Engineer: What is the target?

Analyst: A thioredoxin-like protein from Haliotis, possibly one domain of it. The site is mostly loops, with some helix and a little strand.

Engineer: The target sequence is: MQMLTTKAGFDQALASSAGLVVVFFTADWSGPCRMMKPEAELMATKYSNVAFFMVNVDENSDTAEKCKIEGLPTFKFYKNGTEVDSLVGASGAGFEDKITHNQ

The starting nanobody is: QVQLQESGGGLVQAGGSLRLSCAASGNISRIAIYGWYRQAPGKERELVASITNDGITGYADSVKGRFTISRDNAKNTVYLQMNSLKPEDTAVYYCAAGRFYDVFNLLGTESGYDYWGQGTQVTVSS

Predicted complex (target, then binder):
Amino acid sequence: MQMLTTKAGFDQALASSAGLVVVFFTADWSGPCRMMKPEAELMATKYSNVAFFMVNVDENSDTAEKCKIEGLPTFKFYKNGTEVDSLVGASGAGFEDKITHNQ
Amino acid sequence: QVQLQESGGGLVQAGGSLRLSCAASGNISRIAIYGWYRQAPGKERELVASITNDGITGYADSVKGRFTISRDNAKNTVYLQMNSLKPEDTAVYYCAAGRFYDVFNLLGTESGYDYWGQGTQVTVSS
């Protein structure tokens, strides 16, 4: 799962993706984020037609600010460059339900 | 850049009360959470209370029922009301602010706070 390290890279990832895009906003100091990472990797493998990316909020804070991220973990869902859904404080089951619903 | 300035510390007898204030200035629109930490001599810094932008609060077990964190958005100020003070509450108290917080642990970790005040001393005499 690719880490997007700049706002420009984030914008390019959304613009170049044809289907559903999922972005995982994370921080190294967040235990729940560390626990959710393997779940996100599993979903990236299972839903190969969905593009999955990560943003570290401390390393790419301009992107996190633009997306209005406050609570972690947060997943944002995009189609055609537009946010279609979000999930704050994700669980594994809730995360997969959001993927299938927005496909 | 965010600057945090604590005030209200001092000497108080056990059983007494103090109210700490933390005035926030600068680019505060990005702050998602405020916290009060304390550090007693020879001890690690510990989180005491936190409050999110939405007003959700967290407290350490050692202060529940005695301390109250609150926020005045018009003054950009966070307060810590400390009642029924004990000698064990003696510490330097620090205001902290973070741009992000852990939804499942509102007390959080020290690493999640981006900005720190210089501290105010609270001394509780027996």
């Amino acid at each position: 799962m690719q880490m997007l390290t700049t706002k420009a890279g984030f914008d390019q990832a959304l613009a170049s993706s044809a289907g559903l895009v999922v972005v995982f906003f994370t921080a190294d100091w967040s235990g729940p984020c560390r626990m959710m990472k393997p779940e996100a990797e599993l979903m990236a493998t299972k839903y190969s037609n969905v593009a999955f990316f990560m943003v570290n909020v401390d390393e790419n804070s301009d992107t996190a600010e633009k997306c209005k991220i406050e609570g972690l973990p947060t997943f944002k869902f995009y189609k055609n460059g537009t946010e279609v859904d979000s999930l704050v404080g994700a669980s594994g089951a809730g995360f997969e339900d959001k993927i299938t619903h927005n496909q | 850049q965010v600057q945090l300035q604590e005030s209200g510390g001092g000497l108080v007898q056990a059983g007494g009360s103090l109210r700490l204030s933390c005035a926030a200035s600068g680019n505060i629109s990005r702050i998602a959470i405020y916290g009060w930490y304390r550090q007693a001599p020879g001890k690690e810094r510990e989180l005491v209370a936190s409050i999110t932008n939405d007003g959700i609060t967290g407290y350490a077990d050692s202060v529940k029922g005695r301390f109250t964190i609150s926020r005045d958005n018009a003054k950009n100020t966070v307060y810590l009301q400390m009642n029924s003070l004990k000698p064990e509450d003696t510490a330097v108290y620090y205001c902290a602010a973070g741009r992000f917080y852990d939804v499942f642990n509102l007390l959080g970790t020290e690493s999640g706070y981006d900005y720190w005040g210089q501290g105010t001393q609270v001394t509780v005499s027996s």

How do they meet?

Analyst: Mainly through the binder's CDR3, which lies against target Trp29, Pro32 and Ile69 through Pro73, while CDR1 and CDR2 reach target Glu65 and Glu70. Numbering is sequential along each chain, not an antibody scheme. All structures and outcomes here are computed, not measured.

Engineer: Does F100Y/F104D, in CDR3, strengthen the binder's hold?

Analyst: Yes, predicted binding strengthens, making this the parent, the base for further edits. Tyr100 keeps phenylalanine's contacts with target Trp29, Val57, Ala64, Ile69 and Leu72, and adds Glu70. Asp104 trades packing on target Pro32, Pro73 and Gly89 for a hydrogen bond to the Ala90 backbone. Either edit could be responsible.

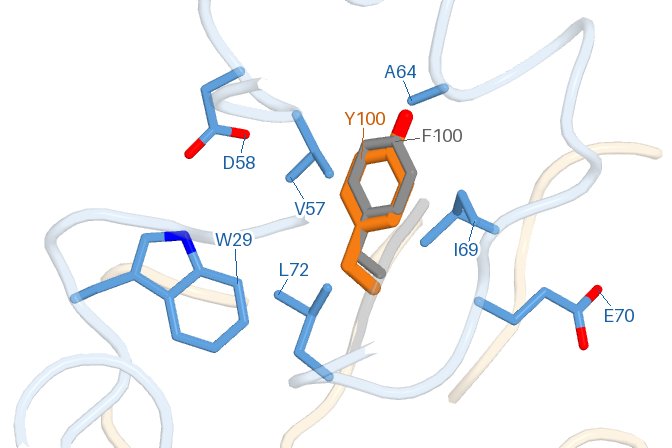
F100Y among target Trp29, Val57, Ile69 and Leu72, with the old side chain gray, the new orange and the target blue. Dashes in these pictures mark polar contacts in a single prediction; the text counts only contacts that most of the models share.

Engineer: T109P: keep or toss?

Analyst: Keep; predicted binding improves, so this becomes the parent. In CDR3, threonine's hydrogen bond to the target Trp29 backbone gives way to proline packing on that residue. Proline's ring plausibly suits the flat indole and may stiffen the loop.

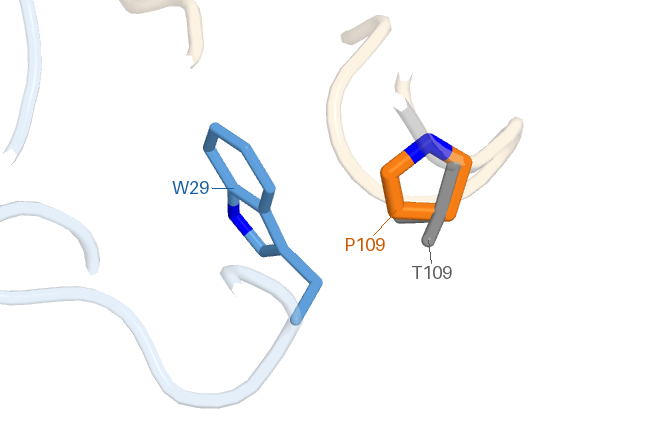
T109P beside target Trp29.

Engineer: How would you classify D104F/P109N?

Analyst: Strongly affinity-reducing, by prediction. Phe104 packs on target Pro32 and Gly89 but cannot make aspartate's bond to Ala90. Asn109 still meets target Trp29, without proline's rigidity, and binder Arg99 loses its salt bridge to target Asp58.

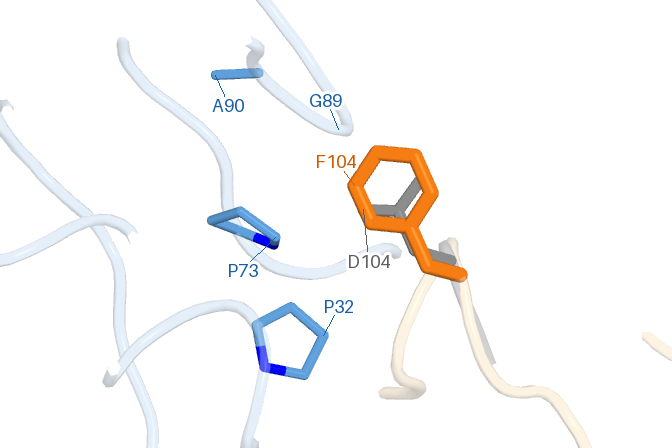
D104F near target Pro32, Gly89 and Ala90.

Engineer: Does Y100R/Y101W/S111T make a better or worse binder?

Analyst: A much worse one in the model, with no reliable pose. In the parent, Tyr100 occupies a largely hydrophobic patch, and Tyr101 pairs its backbone with target Glu70 and Leu72. Arginine's charge probably suits that patch poorly, though three edits share the blame.

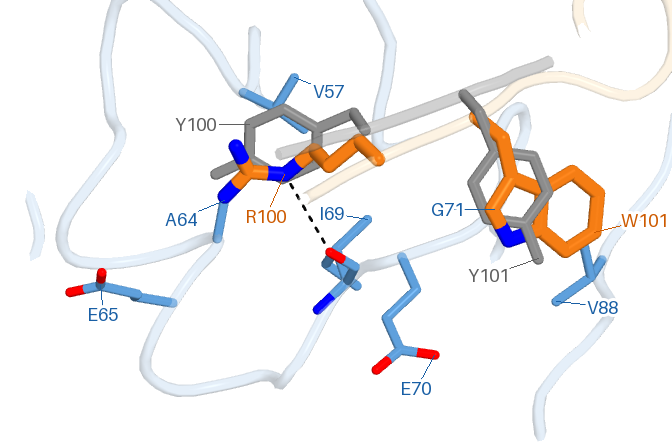
Y100R and Y101W near target Val57, Ile69, Glu70 and Gly71.

Engineer: Tell me if Y100L compromises binding.

Analyst: Yes, predicted binding is severely compromised, and the binder cannot be placed with confidence. This lone edit suggests that hydrophobicity is not enough: spanning target Trp29, Val57 and Leu72 seems to take an aromatic ring.

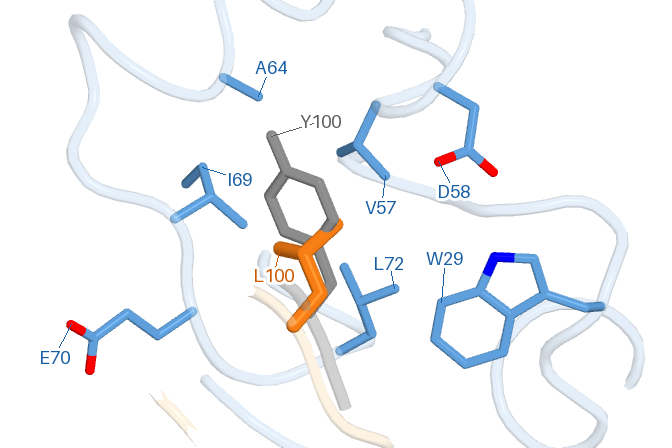
Y100L among target Trp29, Val57, Ile69 and Leu72.

Engineer: Does A32N/Y100F/G112P tighten the hold?

Analyst: No, predicted binding gets far weaker. Asn32 in CDR1 packs on target Glu70 as alanine does, and Pro112 presses on target Trp29, which Pro109 leaves. Phe100 loses target Glu70 and Leu72, while binder Asn53 and Arg99 lose their polar links. The starting design accommodates Phe100, so the other edits may be shifting the loops.

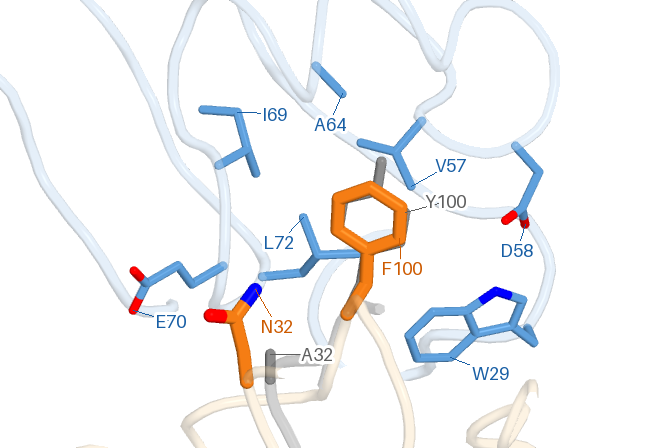
Y100F and A32N near target Trp29, Ile69, Glu70 and Leu72.

Engineer: Keep or toss D102S/G112P?

Analyst: Toss; modelled binding worsens. Ser102 retains aspartate's hydrogen bond to target Ser30 but packs less against it. Pro112 meets target Trp29, which glycine only grazes, yet binder Tyr100 loses target Leu72 and the Arg99 salt bridge goes. Proline may restrict a backbone that needs glycine's freedom.

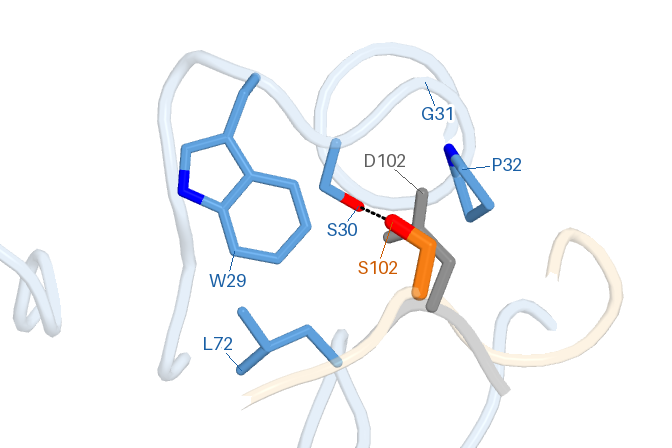
D102S beside target Ser30 and Pro32.

Engineer: Where does Y100S/P109L/S111I fall on affinity?

Analyst: It is predicted to reduce it sharply, leaving no trustworthy pose. Serine is probably too small and polar for the patch under Tyr100, and the proline against target Trp29 is gone too.

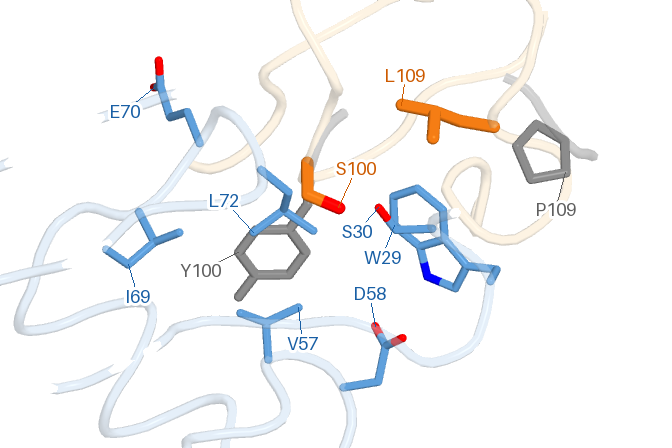
Y100S and P109L, laid onto the parent's pose, near target Trp29, Val57 and Leu72.

Engineer: Is D102Q/G112K a better binder or a worse one?

Analyst: Far worse, as modelled. Gln102 keeps the contacts with target Ser30 and Pro32 and adds a hydrogen bond to the Gly31 backbone, while Lys112 packs on target Trp29. Binder Asp104, however, loses its bond to target Ala90. That may matter, but the contacts hardly explain so large a drop.

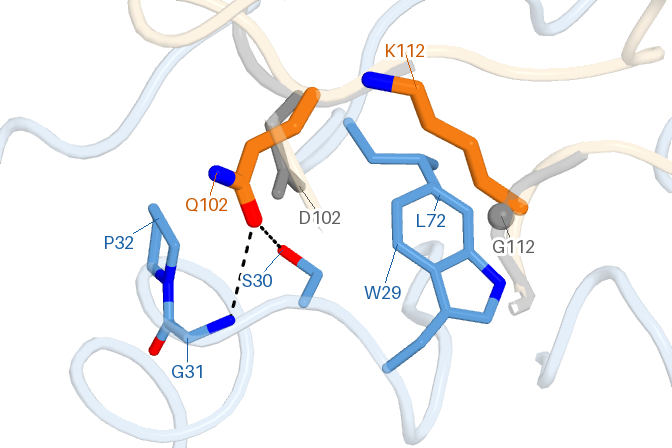
D102Q beside target Ser30, Gly31 and Pro32.

Engineer: Does Y101D/D104A compromise binding?

Analyst: Yes, heavily, the prediction says. Asp101 preserves the backbone pairing but loses tyrosine's packing on target Glu70 and Gly71, and brings a negative charge near that glutamate. Ala104 gives up the bond to target Ala90. Binder Ala32 and Asn53 also leave target Glu70, and Arg99 loses its salt bridge.

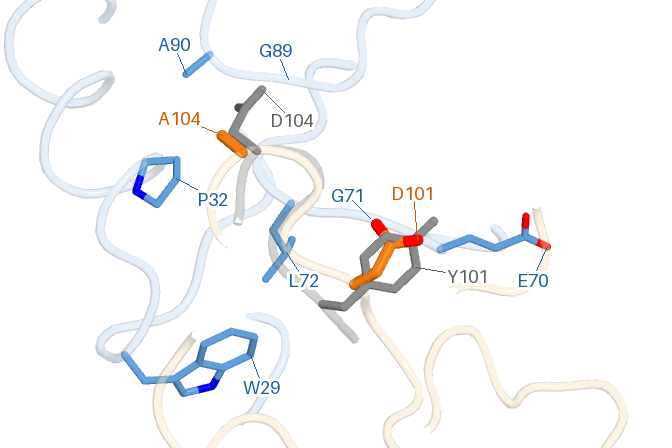
Y101D and D104A near target Glu70, Gly71, Leu72 and Ala90.

Engineer: Does Y100R/D102H/P109Y strengthen binding?

Analyst: No, it is predicted to be far weaker, with no dependable pose to inspect. Losing the ring at 100 could suffice, although the parent's contacts with target Ser30 and Trp29 are also at stake.

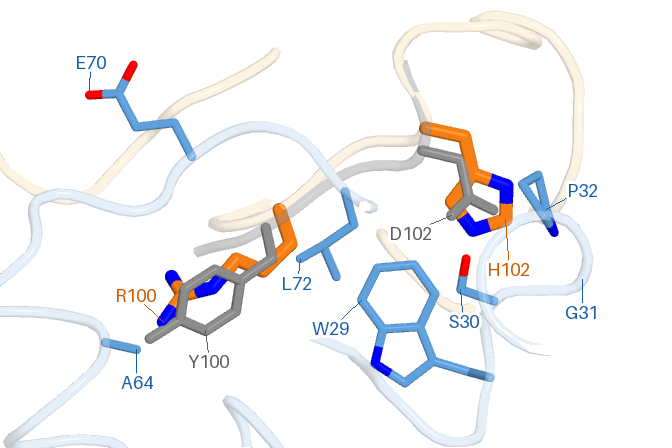
Y100R and D102H near target Trp29, Ser30, Pro32 and Leu72.

Engineer: S111W: keep or toss?

Analyst: Toss; expected binding worsens greatly. Serine only brushes target Trp29, whereas tryptophan packs against it, so the contacts do not explain the result. The bulky ring may strain CDR3.

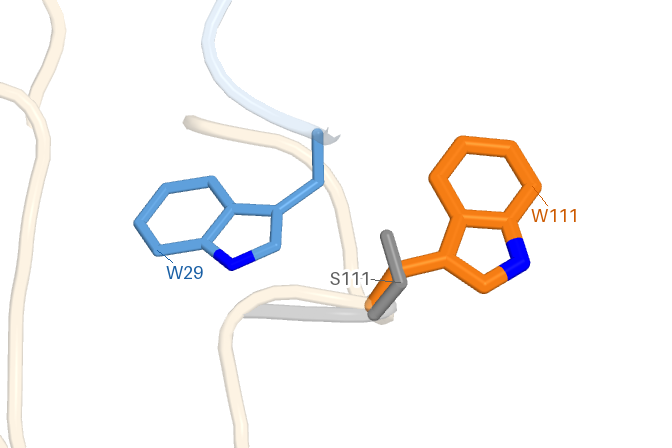
S111W beside target Trp29.

Engineer: Classify I56S/S111E/D114N.

Analyst: Affinity-enhancing in the model, and it becomes the parent. Glu111 packs on target Trp29, and neutral Asn114 removes a negative charge near target Asp58, plausibly easing repulsion. Position 56 in CDR2 has no lasting contact before or after. No edit can take sole credit, and the gain comes despite losing binder Arg99's salt bridge.

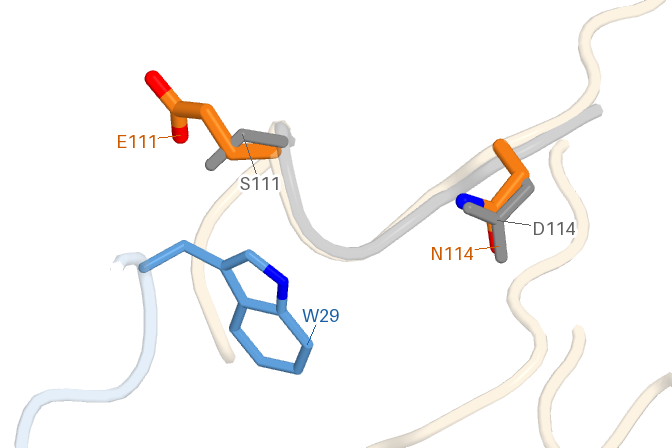
S111E and D114N, with target Trp29.

Engineer: Better or worse with N53F/V103I?

Analyst: Worse, by prediction. Phe53 in CDR2 packs on target Glu70 but cannot hydrogen-bond to it as asparagine does. Ile103 keeps the backbone bond to target Leu72 and the packing on Val88, but loses Gly71. Either loss could count.

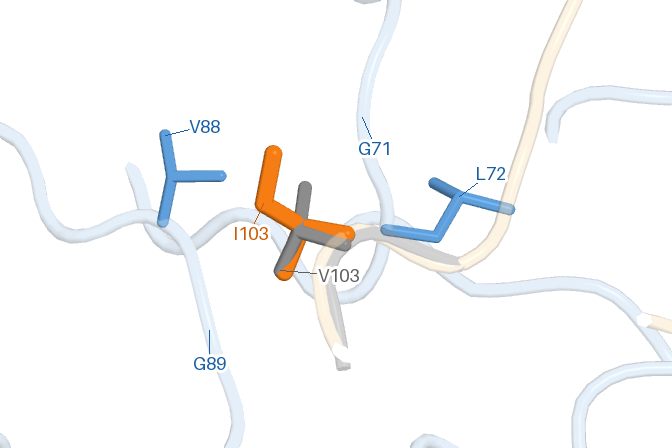
V103I among target Gly71, Leu72 and Val88.

Engineer: Tell me whether Y100L/D102G harms binding.

Analyst: Yes, predicted binding suffers badly, and no convincing pose emerges. Leucine at 100 does that by itself, so little can be learned about removing the side chain that bonds to target Ser30.

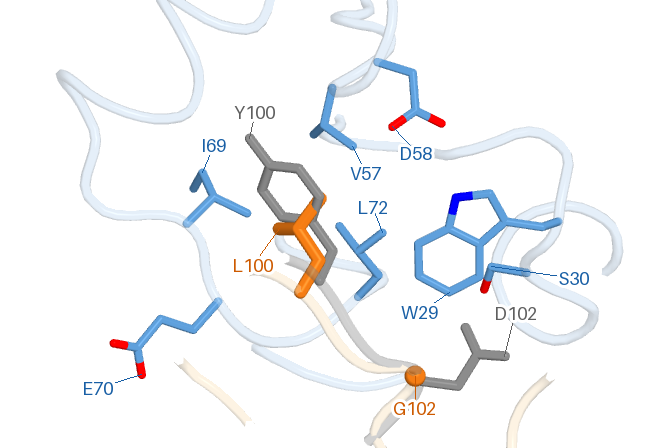
Y100L and D102G near target Trp29, Ser30, Val57 and Leu72.

Engineer: Does R30G/D102M/E111D strengthen the hold?

Analyst: No, modelled binding gets weaker. Gly30 in CDR1 forfeits arginine's salt bridge and packing with target Glu65. Met102 adds packing on target Trp29 but drops the hydrogen bond to Ser30, while Asp111 still meets Trp29. The lost polar links probably outweigh the added packing.

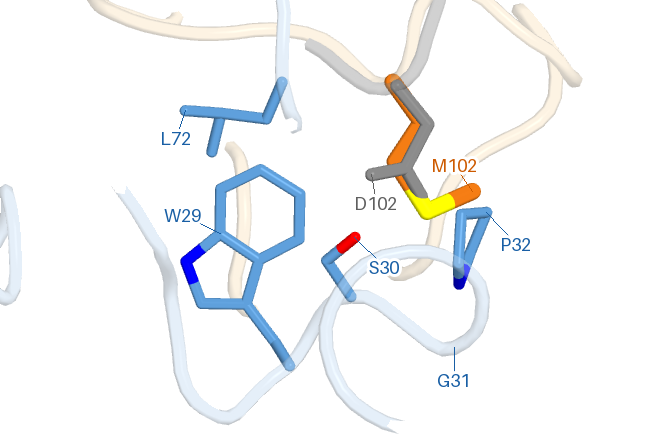
D102M beside target Trp29, Ser30 and Pro32.

Engineer: Keep or toss R30Y/Y100I/V103Y?

Analyst: Toss; predicted binding worsens sharply. Binder Tyr30 swaps the salt bridge to target Glu65 for a hydrogen bond. Ile100 stays on the patch but misses target Trp29 and Ala64, consistent with a need for a broad ring. Tyr103 reaches target Gly89, but both it and Tyr101 lose target Gly71.

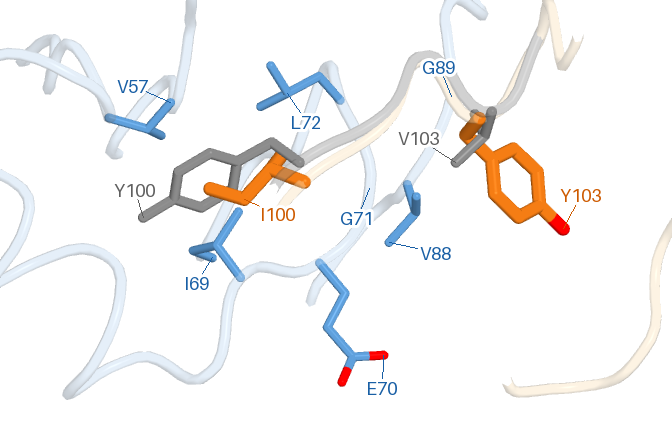
Y100I and V103Y near target Val57, Ile69, Leu72 and Val88.

Engineer: Which design comes out best?

Analyst: The one carrying I56S/F100Y/F104D/T109P/S111E/D114N, predicted to bind far better than the start, with a confidently modelled interface. Its sequence is: QVQLQESGGGLVQAGGSLRLSCAASGNISRIAIYGWYRQAPGKERELVASITNDGSTGYADSVKGRFTISRDNAKNTVYLQMNSLKPEDTAVYYCAAGRYYDVDNLLGPEEGYNYWGQGTQVTVSS

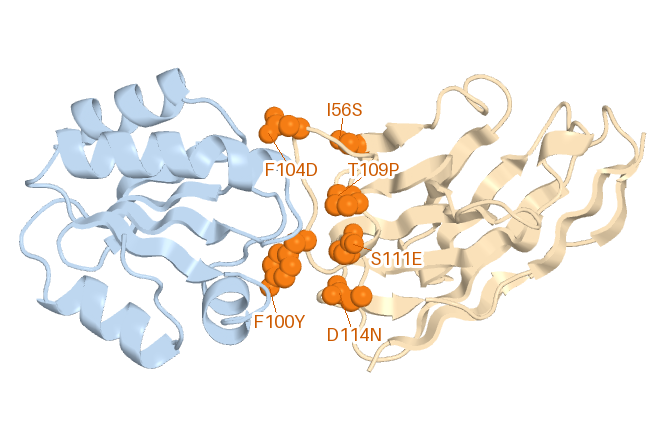
The final complex, with the target pale blue, the binder pale orange and side chains that differ from the start as orange spheres.

Engineer: What does this target want from a binder?

Analyst: The predictions favor an aromatic ring at binder position 100, here tyrosine, over the patch around target Trp29, Val57, Ile69 and Leu72. Beside it, Tyr101 and a compact Val103 pair their backbones with the target's Glu70 to Leu72 stretch, and Pro109 rests on target Trp29.

Around that core, they favor polar partners: binder Arg30 for target Glu65, Asn53 for Glu70, Asp102 for Ser30 and Asp104 for the Ala90 backbone. Glutamate at 111 and a neutral 114 fit too, though all these preferences come from combined edits.

They disfavor a nonaromatic residue at 100, tryptophan at 111 and, less certainly, replacing binder Gly112. Extra packing on target Trp29 does not by itself bring a predicted gain.